# Nanobody design against a Bacteroidota IPExxxVDY family protein

Target, an IPExxxVDY family protein from Bacteroidota (possibly a single domain of it): MSNTIKMNLPESFDFTLIAIITSEPIYRLGWLLNQSLKIDLKEDRPLQIYHAKRKIVQEFDHFRQLGTHDQPEVNLIQNRSLNGHFTEEQKQVDFWLKFEPRKEGASTLVEKIKSIQNISLAFEANPGSLKSKDRFIFSLGEEV

Starting nanobody (VHH): EVQLVESGGGLVQAGGSLRLSCVASGITLSDDVGAWYRQPPGNERDWVATIFEDYTNYADSVKGRFTVSRDNAKNTLYLQMNSLEPEDTATYYCWDKDHKIWGQGTLVTVSS

Backbone model:
């Protein structure tokens, strides 16, 4: 068996992750992001995550731009649900914005988002530093 | 008891500087999203600045002139206000998002 030190973290997470703090509801935030970033987020089914330890399904409101050869996959995820947070280690975050594949110039993207009216804070997060990092890895046809 | 207490307001001439303090008791600010708001006379309370950990953001009208910071050892949130203008005249409030509490406010008056 070969040594699998693929530099386990170079799990270069092939997405950009941005935290957003705002009082806006998800449908208003989605619209604001579409205008500022020239993207096309649309409401999608809530993300369903099985919490094995608690034996419950958590549901998180979710807007999505479907990725194609000509545009990135974009997911806007509400961090709070009725029975927990998408990231319990970052409860203060209201929404996660994920771009796939990883976006060049994430700092410019963050500055654009910070300039949107009613967004109190935005910053790029390192997915590797989050205990909940695996929740951000979506499979085609699976949303859990 | 959970409490936020602002201080440092006062009368200052245009172009001057003030530093506001917000001391928290009963909660630990370092884990929370903190913010400053202001209410000009006869107007609504407007957002000024937000801090979480080392991340900050500012309203356009104060960007470059105001700096929000936090001293975790003193459990205190600060707002450094430079190049003050008469339009900055307001009662300034400290806000903790996570506990949803306001301070009592401190009045800043900027005279021309």
């Amino acid at each position: 068996m070969s040594n699998t030190i693929k530099m386990n973290l170079p799990e270069s997470f092939d997405f950009t992750l941005i935290a957003i703090i705002t009082s806006e509801p998800i449908y208003r935030l989605g619209w604001l992001l579409n205008q500022s970033l020239k993207i096309d987020l649309k409401e999608d089914r809530p993300l369903q995550i099985y919490h094995a330890k608690r034996k419950i399904v958590q549901e998180f409101d979710h807007f999505r731009q479907l990725g194609t050869h000509d545009q990135p996959e974009v997911n806007l995820i509400q961090n709070r649900s009725l029975n927990g947070h998408f990231t319990e280690e970052q409860k203060q975050v209201d929404f996660w914005l994920k771009f796939e594949p990883r976006k060049e110039g994430a700092s410019t993207l963050v500055e654009k988002i910070k300039s949107i009216q009613n967004i109190s804070l935005a910053f790029e997060a390192n997915p590797g530093s989050l205990k909940s990092k695996d929740r951000f890895i979506f499979s085609l046809g699976e949303e859990v | 008891e959970v409490q936020l207490v602002e201080s440092g307001g006062g009368l200052v001439q245009a172009g001057g500087s003030l530093r506001l303090s917000c001391v928290a008791s009963g909660i630990t600010l370092s884990d929370d999203v903190g913010a400053w708001y202001r209410q000009p006379p006869g107007n609504e309370r407007d957002w000024v600045a937000t801090i979480f950990e080392d991340y900050t953001n500012y309203a356009d009208s104060v960007k470059g002139r105001f700096t929000v910071s936090r001293d975790n050892a003193k459990n205190t949130l600060y707002l450094q206000m430079n190049s003050l203008e008469p339009e900055d005249t307001a009662t300034y409030y400290c806000w903790d998002k996570d506990h949803k509490i306001w301070g009592q406010g401190t009045l800043v008056t900027v005279s021309s």

The site is built from the target's strand residues I21, D94, S120, L121 and F123, its loop residues Q90, Q92 and I119, and K114 in a helix. Residues are numbered sequentially along each chain, so nanobody positions follow no antibody numbering scheme. All structures and outcomes here are computed by a prediction model, and real binding could differ.

In the starting model, the nanobody's CDR2 covers the target segment from K114 to F123. Its T50 rests on S120, as does framework residue W47, while F52 meets Q92 and F123, and Y55 lies over L121 and F123. T56 forms a backbone hydrogen bond with target K114. N57 hydrogen-bonds to the main chain of K114, I119 and S120 and also touches L121.

In CDR1, D31 makes a backbone hydrogen bond with target Q92, and V33 sits against I21 and Q92. From CDR3, K97 leans on target I21 and forms a salt bridge with D94.

Every substitution is in the nanobody. Each mutant is built on, and compared with, the baseline, meaning the best design up to that point.

## 1. E53Y and T56D

The mutant carrying E53Y and T56D ranks worse than the starting design. Before the change, E53 only grazes target Q90, and T56 has its backbone bond to K114. The model cannot place the mutant reliably, so its contacts are unknown. An aspartate might seem a good partner for a lysine, but this pair of CDR2 substitutions shows no such benefit.

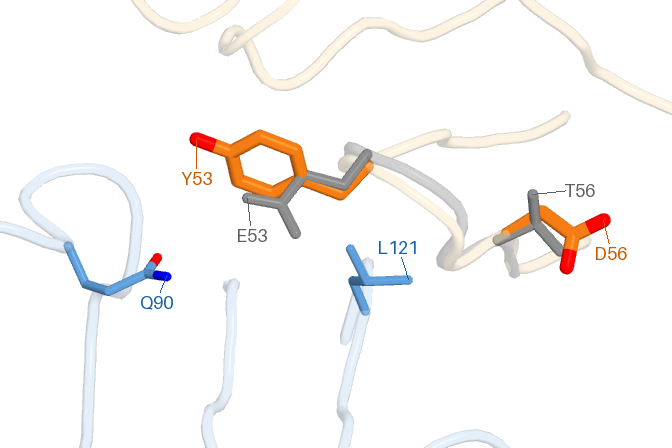
E53Y and T56D overlaid on the baseline pose near target Q90 and L121, with old side chains in gray, new ones in orange and target residues in blue. Each close-up shows one of several predicted models, with close polar atoms joined by dashes; a bond that most other predictions lack is treated as absent in the text.

## 2. D31N, F52V and D98H

Together, D31N, F52V and D98H give a large predicted loss. No dependable binding mode emerges. In the baseline, all of these positions approach target Q92: D31 through a backbone bond, F52 with its ring, and D98 only marginally. Valine is much shorter than phenylalanine and may fail to reach target F123, though its effect cannot be separated from the others.

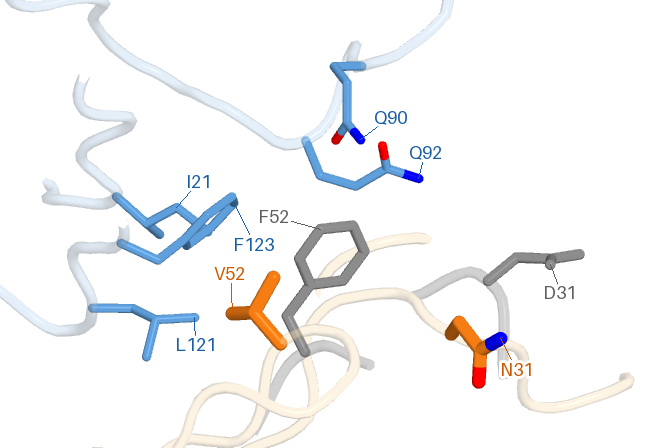
F52V and D31N laid onto the baseline pose, with target I21, Q90, Q92, L121 and F123.

## 3. D31L and T50Y

Combining D31L with T50Y is predicted to diminish binding sharply. Leucine puts a hydrophobic side chain where D31 bonds with the polar target residue Q92. Tyrosine puts a hydroxyl-tipped ring where the small T50 rests on target S120. The mutant's placement is too uncertain to show which change is responsible.

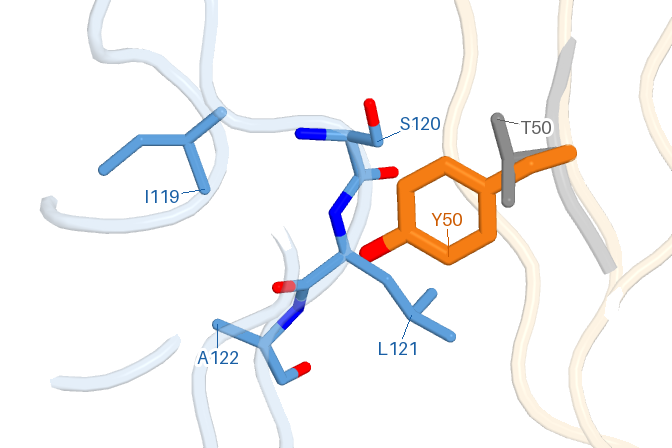
T50Y superimposed on the baseline pose beside target I119, S120, L121 and A122.

## 4. T50S, Y55V and N57L

With T50S, Y55V and N57L, predicted affinity is far lower. The model again fails to settle on a pose. Serine removes a methyl group beside target S120, and valine removes the ring covering L121 and F123. Leucine has no amide, so it cannot reproduce the side-chain hydrogen bonding that N57 offers the target's main chain. Any of these could contribute.

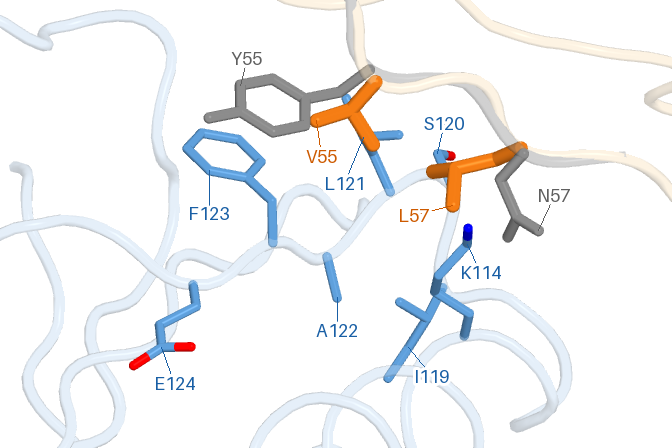
N57L and Y55V placed on the baseline pose, with target K114 and the stretch from I119 to E124.

## 5. Y55H and D98Y

Y55H with D98Y brings a large predicted gain. Histidine lies against target L121 and F123 as tyrosine did, so a smaller, more polar ring can cover this hydrophobic patch. Y98, like the aspartate before it, only brushes Q92.

The new contacts appear elsewhere in the nanobody. V33 gains a backbone hydrogen bond with target Q92, K97 bonds to the main chain of that same residue, and T50 reaches L121. This suggests a closer overall fit, although neither substitution can be credited alone. Both are carried forward in the new baseline.

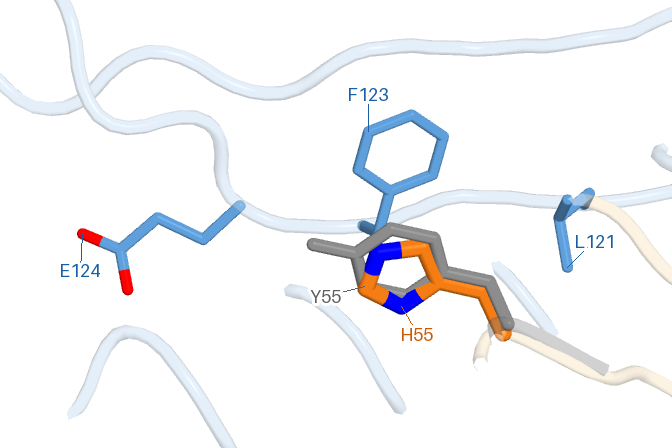
Y55H beside target L121, F123 and E124.

## 6. T50F and F52L

The T50F, F52L mutant ranks about level with the baseline. F50 touches target S120 and L121 as threonine did, showing that a ring can be accommodated here. L52 keeps the contact with F123 and adds Q92.

Elsewhere, V33 reaches target L121 but gives up its backbone bond with Q92, while W47 leaves S120 and H55 leaves L121. The contacts seem to be redistributed with no net benefit, and the baseline is kept.

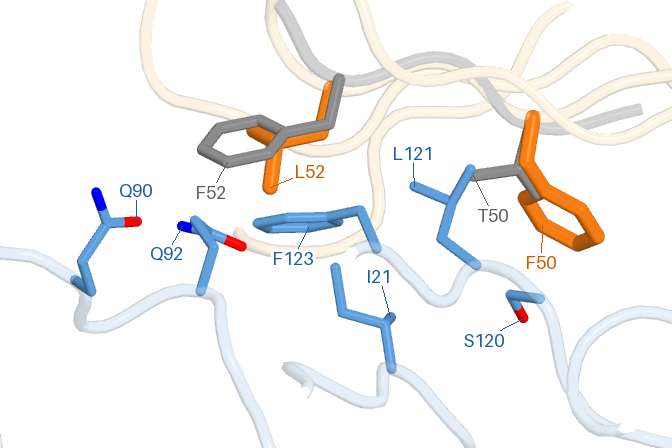
F52L and T50F among target I21, Q90, Q92, S120, L121 and F123.

## 7. D31N, G34L and E53Q

The set D31N, G34L and E53Q is expected to enhance affinity. N31 preserves the backbone bond with target Q92, and Q53 skims Q90 as glutamate did. Position 34 has no lasting contact with the target as either glycine or leucine. K97 loses its bond to the Q92 main chain.

These contacts do not explain the gain. Replacing two acids with amides may suit a region near the target's acidic D94, or leucine may steady CDR1, but neither idea is tested separately. All three substitutions join the baseline.

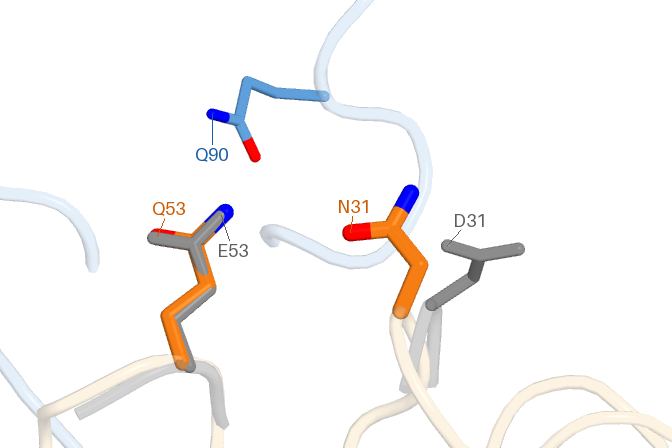
D31N and E53Q, shown with target Q90.

## 8. F52G, N57L and Y98R

Introducing F52G, N57L and Y98R makes the design rank far worse. The model finds no trustworthy arrangement for the complex. Glycine removes the side chain that meets target F123, and arginine replaces a ring that now rests against Q92. As in mutant 4, leucine takes away the amide facing the main chain of target K114, I119 and S120, which is a plausible shared cause.

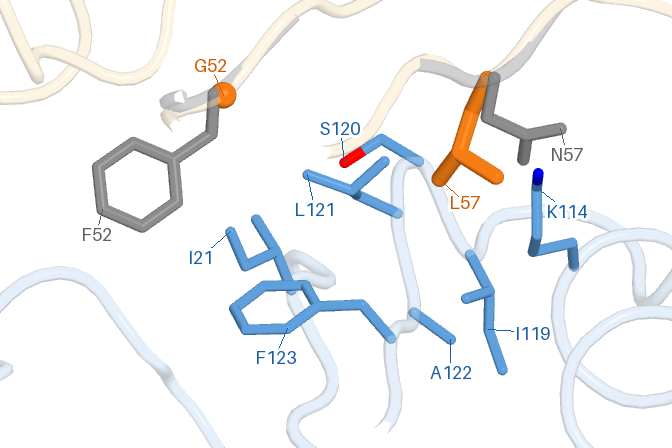
N57L and F52G overlaid on the baseline pose, with target I21, K114 and I119 through F123.

## 9. D32E, F52Y and Y98N

Predicted affinity is essentially unchanged by D32E, F52Y and Y98N. Y52 keeps a ring against target F123, extends to I21 and adds a hydrogen bond to Q90, as its hydroxyl allows. E32 stays on the fringe of Q92, while N98 has less contact with that residue than tyrosine had. K97 recovers its bond to the Q92 main chain.

The extra hydrogen bonds do not lift the ranking, perhaps because they only replace bonds to water. None of these substitutions is kept.

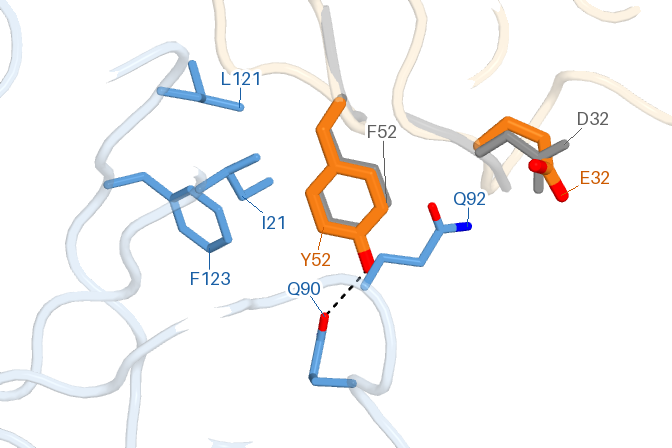
F52Y and D32E with target I21, Q90, Q92, L121 and F123.

## 10. V33R, N57M and Y98E

A large predicted loss follows V33R, N57M and Y98E. The mutant cannot be positioned with any certainty. Arginine brings length and charge to the spot where the compact V33 meets target I21 and Q92, and glutamate replaces the ring beside Q92. Methionine, like leucine, cannot stand in for the N57 amide against the target's main chain, although the blame may be shared.

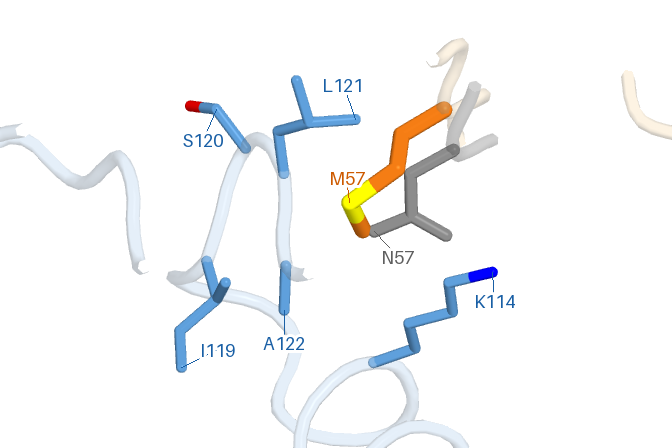
N57M near target K114, I119, S120, L121 and A122.

## 11. F52L, H55Y and N57Q

F52L, H55Y and N57Q are expected to reduce affinity substantially. Q57 still bonds to the main chain of target K114 and I119, but exchanges S120 for L121 and A122. L52 shifts from F123 to Q92 and L121, and Y55 covers the same residues as histidine. T50 gains a bond to the S120 main chain, while N31 and T56 lose their backbone bonds with Q92 and K114 respectively.

The longer amide may push the loop out of register, so hydrogen-bonding ability at position 57 may not be enough. However, this mutant also reverses Y55H and drops the ring at 52.

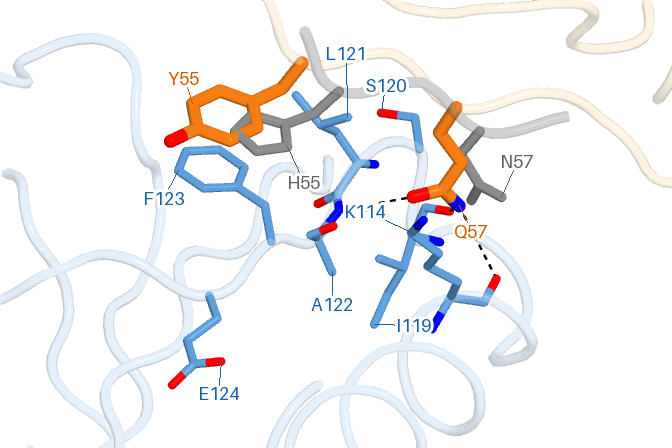
N57Q and H55Y along target K114 and I119 through E124.

## 12. L29I and K97R

L29I paired with K97R leaves the ranking about where it was. Neither residue at position 29 engages the target steadily. R97 keeps the salt bridge with target D94 and bonds to the Q92 main chain, as suits a guanidinium group with several hydrogen-bond donors. It gives up lysine's contact with I21, which F52 now touches. The trade appears even, and the baseline stands.

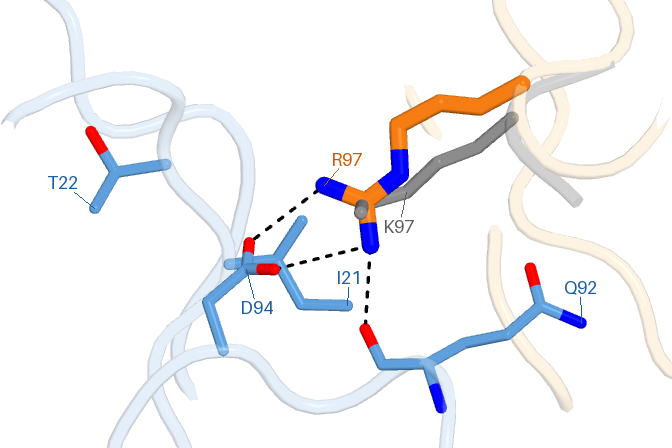
K97R with target I21, T22, Q92 and D94.

## 13. N31V, T50N and K97R

When N31V, T50N and K97R are combined, predicted affinity is much lower. V31 loses the backbone bond with target Q92 and hardly reaches it. N50 stays against S120 and L121 and adds a bond to the S120 main chain. R97 behaves as in mutant 12, and F52 gains I21 and Q92.

Meanwhile, V33 loses its bond with target Q92, W47 leaves S120 and H55 leaves L121. Mutant 6 loses these same contacts without penalty, so they are an incomplete explanation. Since K97R is tolerated in mutant 12, positions 31 and 50 are the likelier causes.

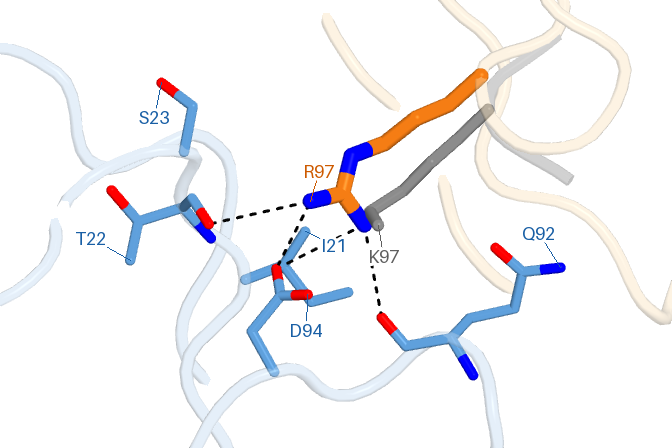
K97R beside target I21, T22, S23, Q92 and D94.

## 14. N31I, T50N and Y98L

The mutant with N31I, T50N and Y98L ranks far below the baseline. I31 retains the backbone bond with target Q92, N50 still meets S120 and L121, and L98 makes only glancing contact with Q92. F52 gains I21, but W47 parts from S120, and both H55 and N57 part from L121.

Like mutant 13, this design combines N50 with a hydrophobic residue at 31. Either may loosen the fit along the target strand, and the two cannot be told apart.

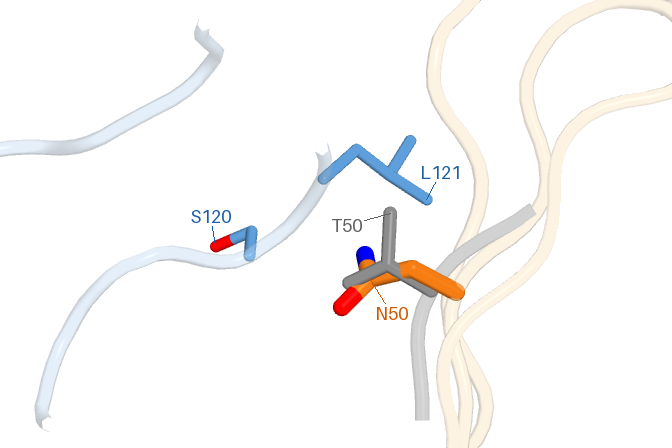
T50N against target S120 and L121.

## 15. L29I, K97R and Y98D

L29I, K97R and Y98D are together predicted to boost binding. I29 remains out of steady contact, and R97 again engages target D94 and the Q92 main chain. D98 sits at the margin of Q92, where tyrosine made fuller contact. F52 adds I21 and Q92, while V33 loses its backbone bond with Q92.

This design differs from mutant 12 only by Y98D, so restoring the original aspartate accounts for the gain in this background. Its slight contact does not show why, though an acid might help orient the neighboring R97. All three substitutions enter the baseline.

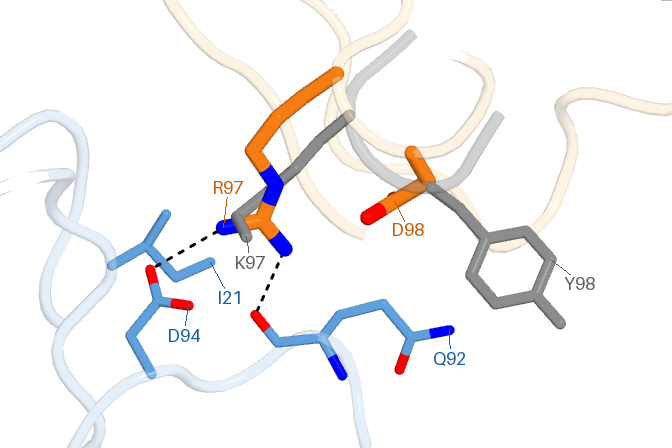
K97R and Y98D with target I21, Q92 and D94.

## 16. F52V and D98F

For F52V with D98F, the result is a large predicted loss. V52 still touches target I21 and Q92 but meets L121 in place of F123. F98 has no persistent target contact, and N31 loses its backbone bond with Q92. Valine is probably too short to reach F123, in keeping with mutant 2, though removing D98 may also matter. The baseline is unchanged.

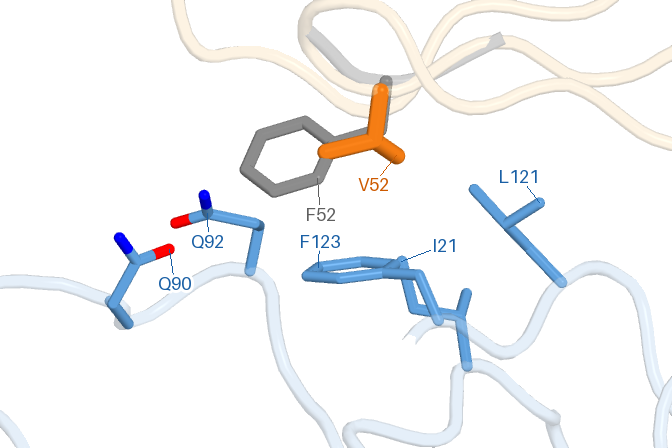
F52V among target I21, Q90, Q92, L121 and F123.

## The final design

Mutant 15 is the best design overall. It ranks far better than the start, and its interface is predicted with confidence. It carries L29I, D31N, G34L, E53Q, Y55H and K97R, with position 98 back at its original aspartate.

Final sequence: EVQLVESGGGLVQAGGSLRLSCVASGITISNDVLAWYRQPPGNERDWVATIFQDHTNYADSVKGRFTVSRDNAKNTLYLQMNSLEPEDTATYYCWDRDHKIWGQGTLVTVSS

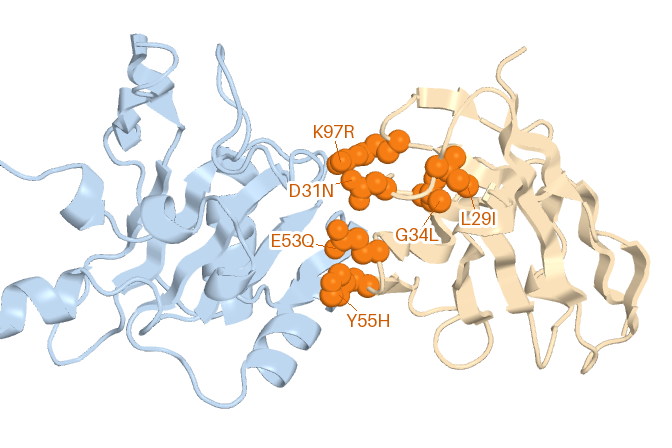
The final complex, with the target in pale blue, the nanobody in pale orange and side chains that differ from the start as orange spheres.

## What this target wants from a binder

The predictions favor a CDR2 fitted closely to the target segment from K114 to F123. Asparagine is preferred at nanobody position 57, where its short amide meets the target's main chain, supported by the T56 backbone. Every mutant with leucine, methionine or glutamine at 57 ranks far worse, though always alongside other substitutions.

The target's hydrophobic I21, L121 and F123 are best covered by V33 and by rings at 52 and 55. Phenylalanine is retained at 52, tyrosine is tolerated and leucine gives mixed results, while valine and glycine appear only in large predicted losses. Histidine is the favored ring at 55. Beside target S120, the models favor keeping W47 and T50. Phenylalanine at 50 is tolerated in one combination, but mutants with tyrosine, serine or asparagine there all rank far worse.

Around target Q92 and D94, the predictions favor a small polar residue at 31 and a positive charge at 97 for the salt bridge, with aspartate at 98 when 97 is arginine. Hydrophobic residues at 31 are best avoided. Extra hydrogen bonds are a poor guide on their own, since several mutants gain them without ranking any better.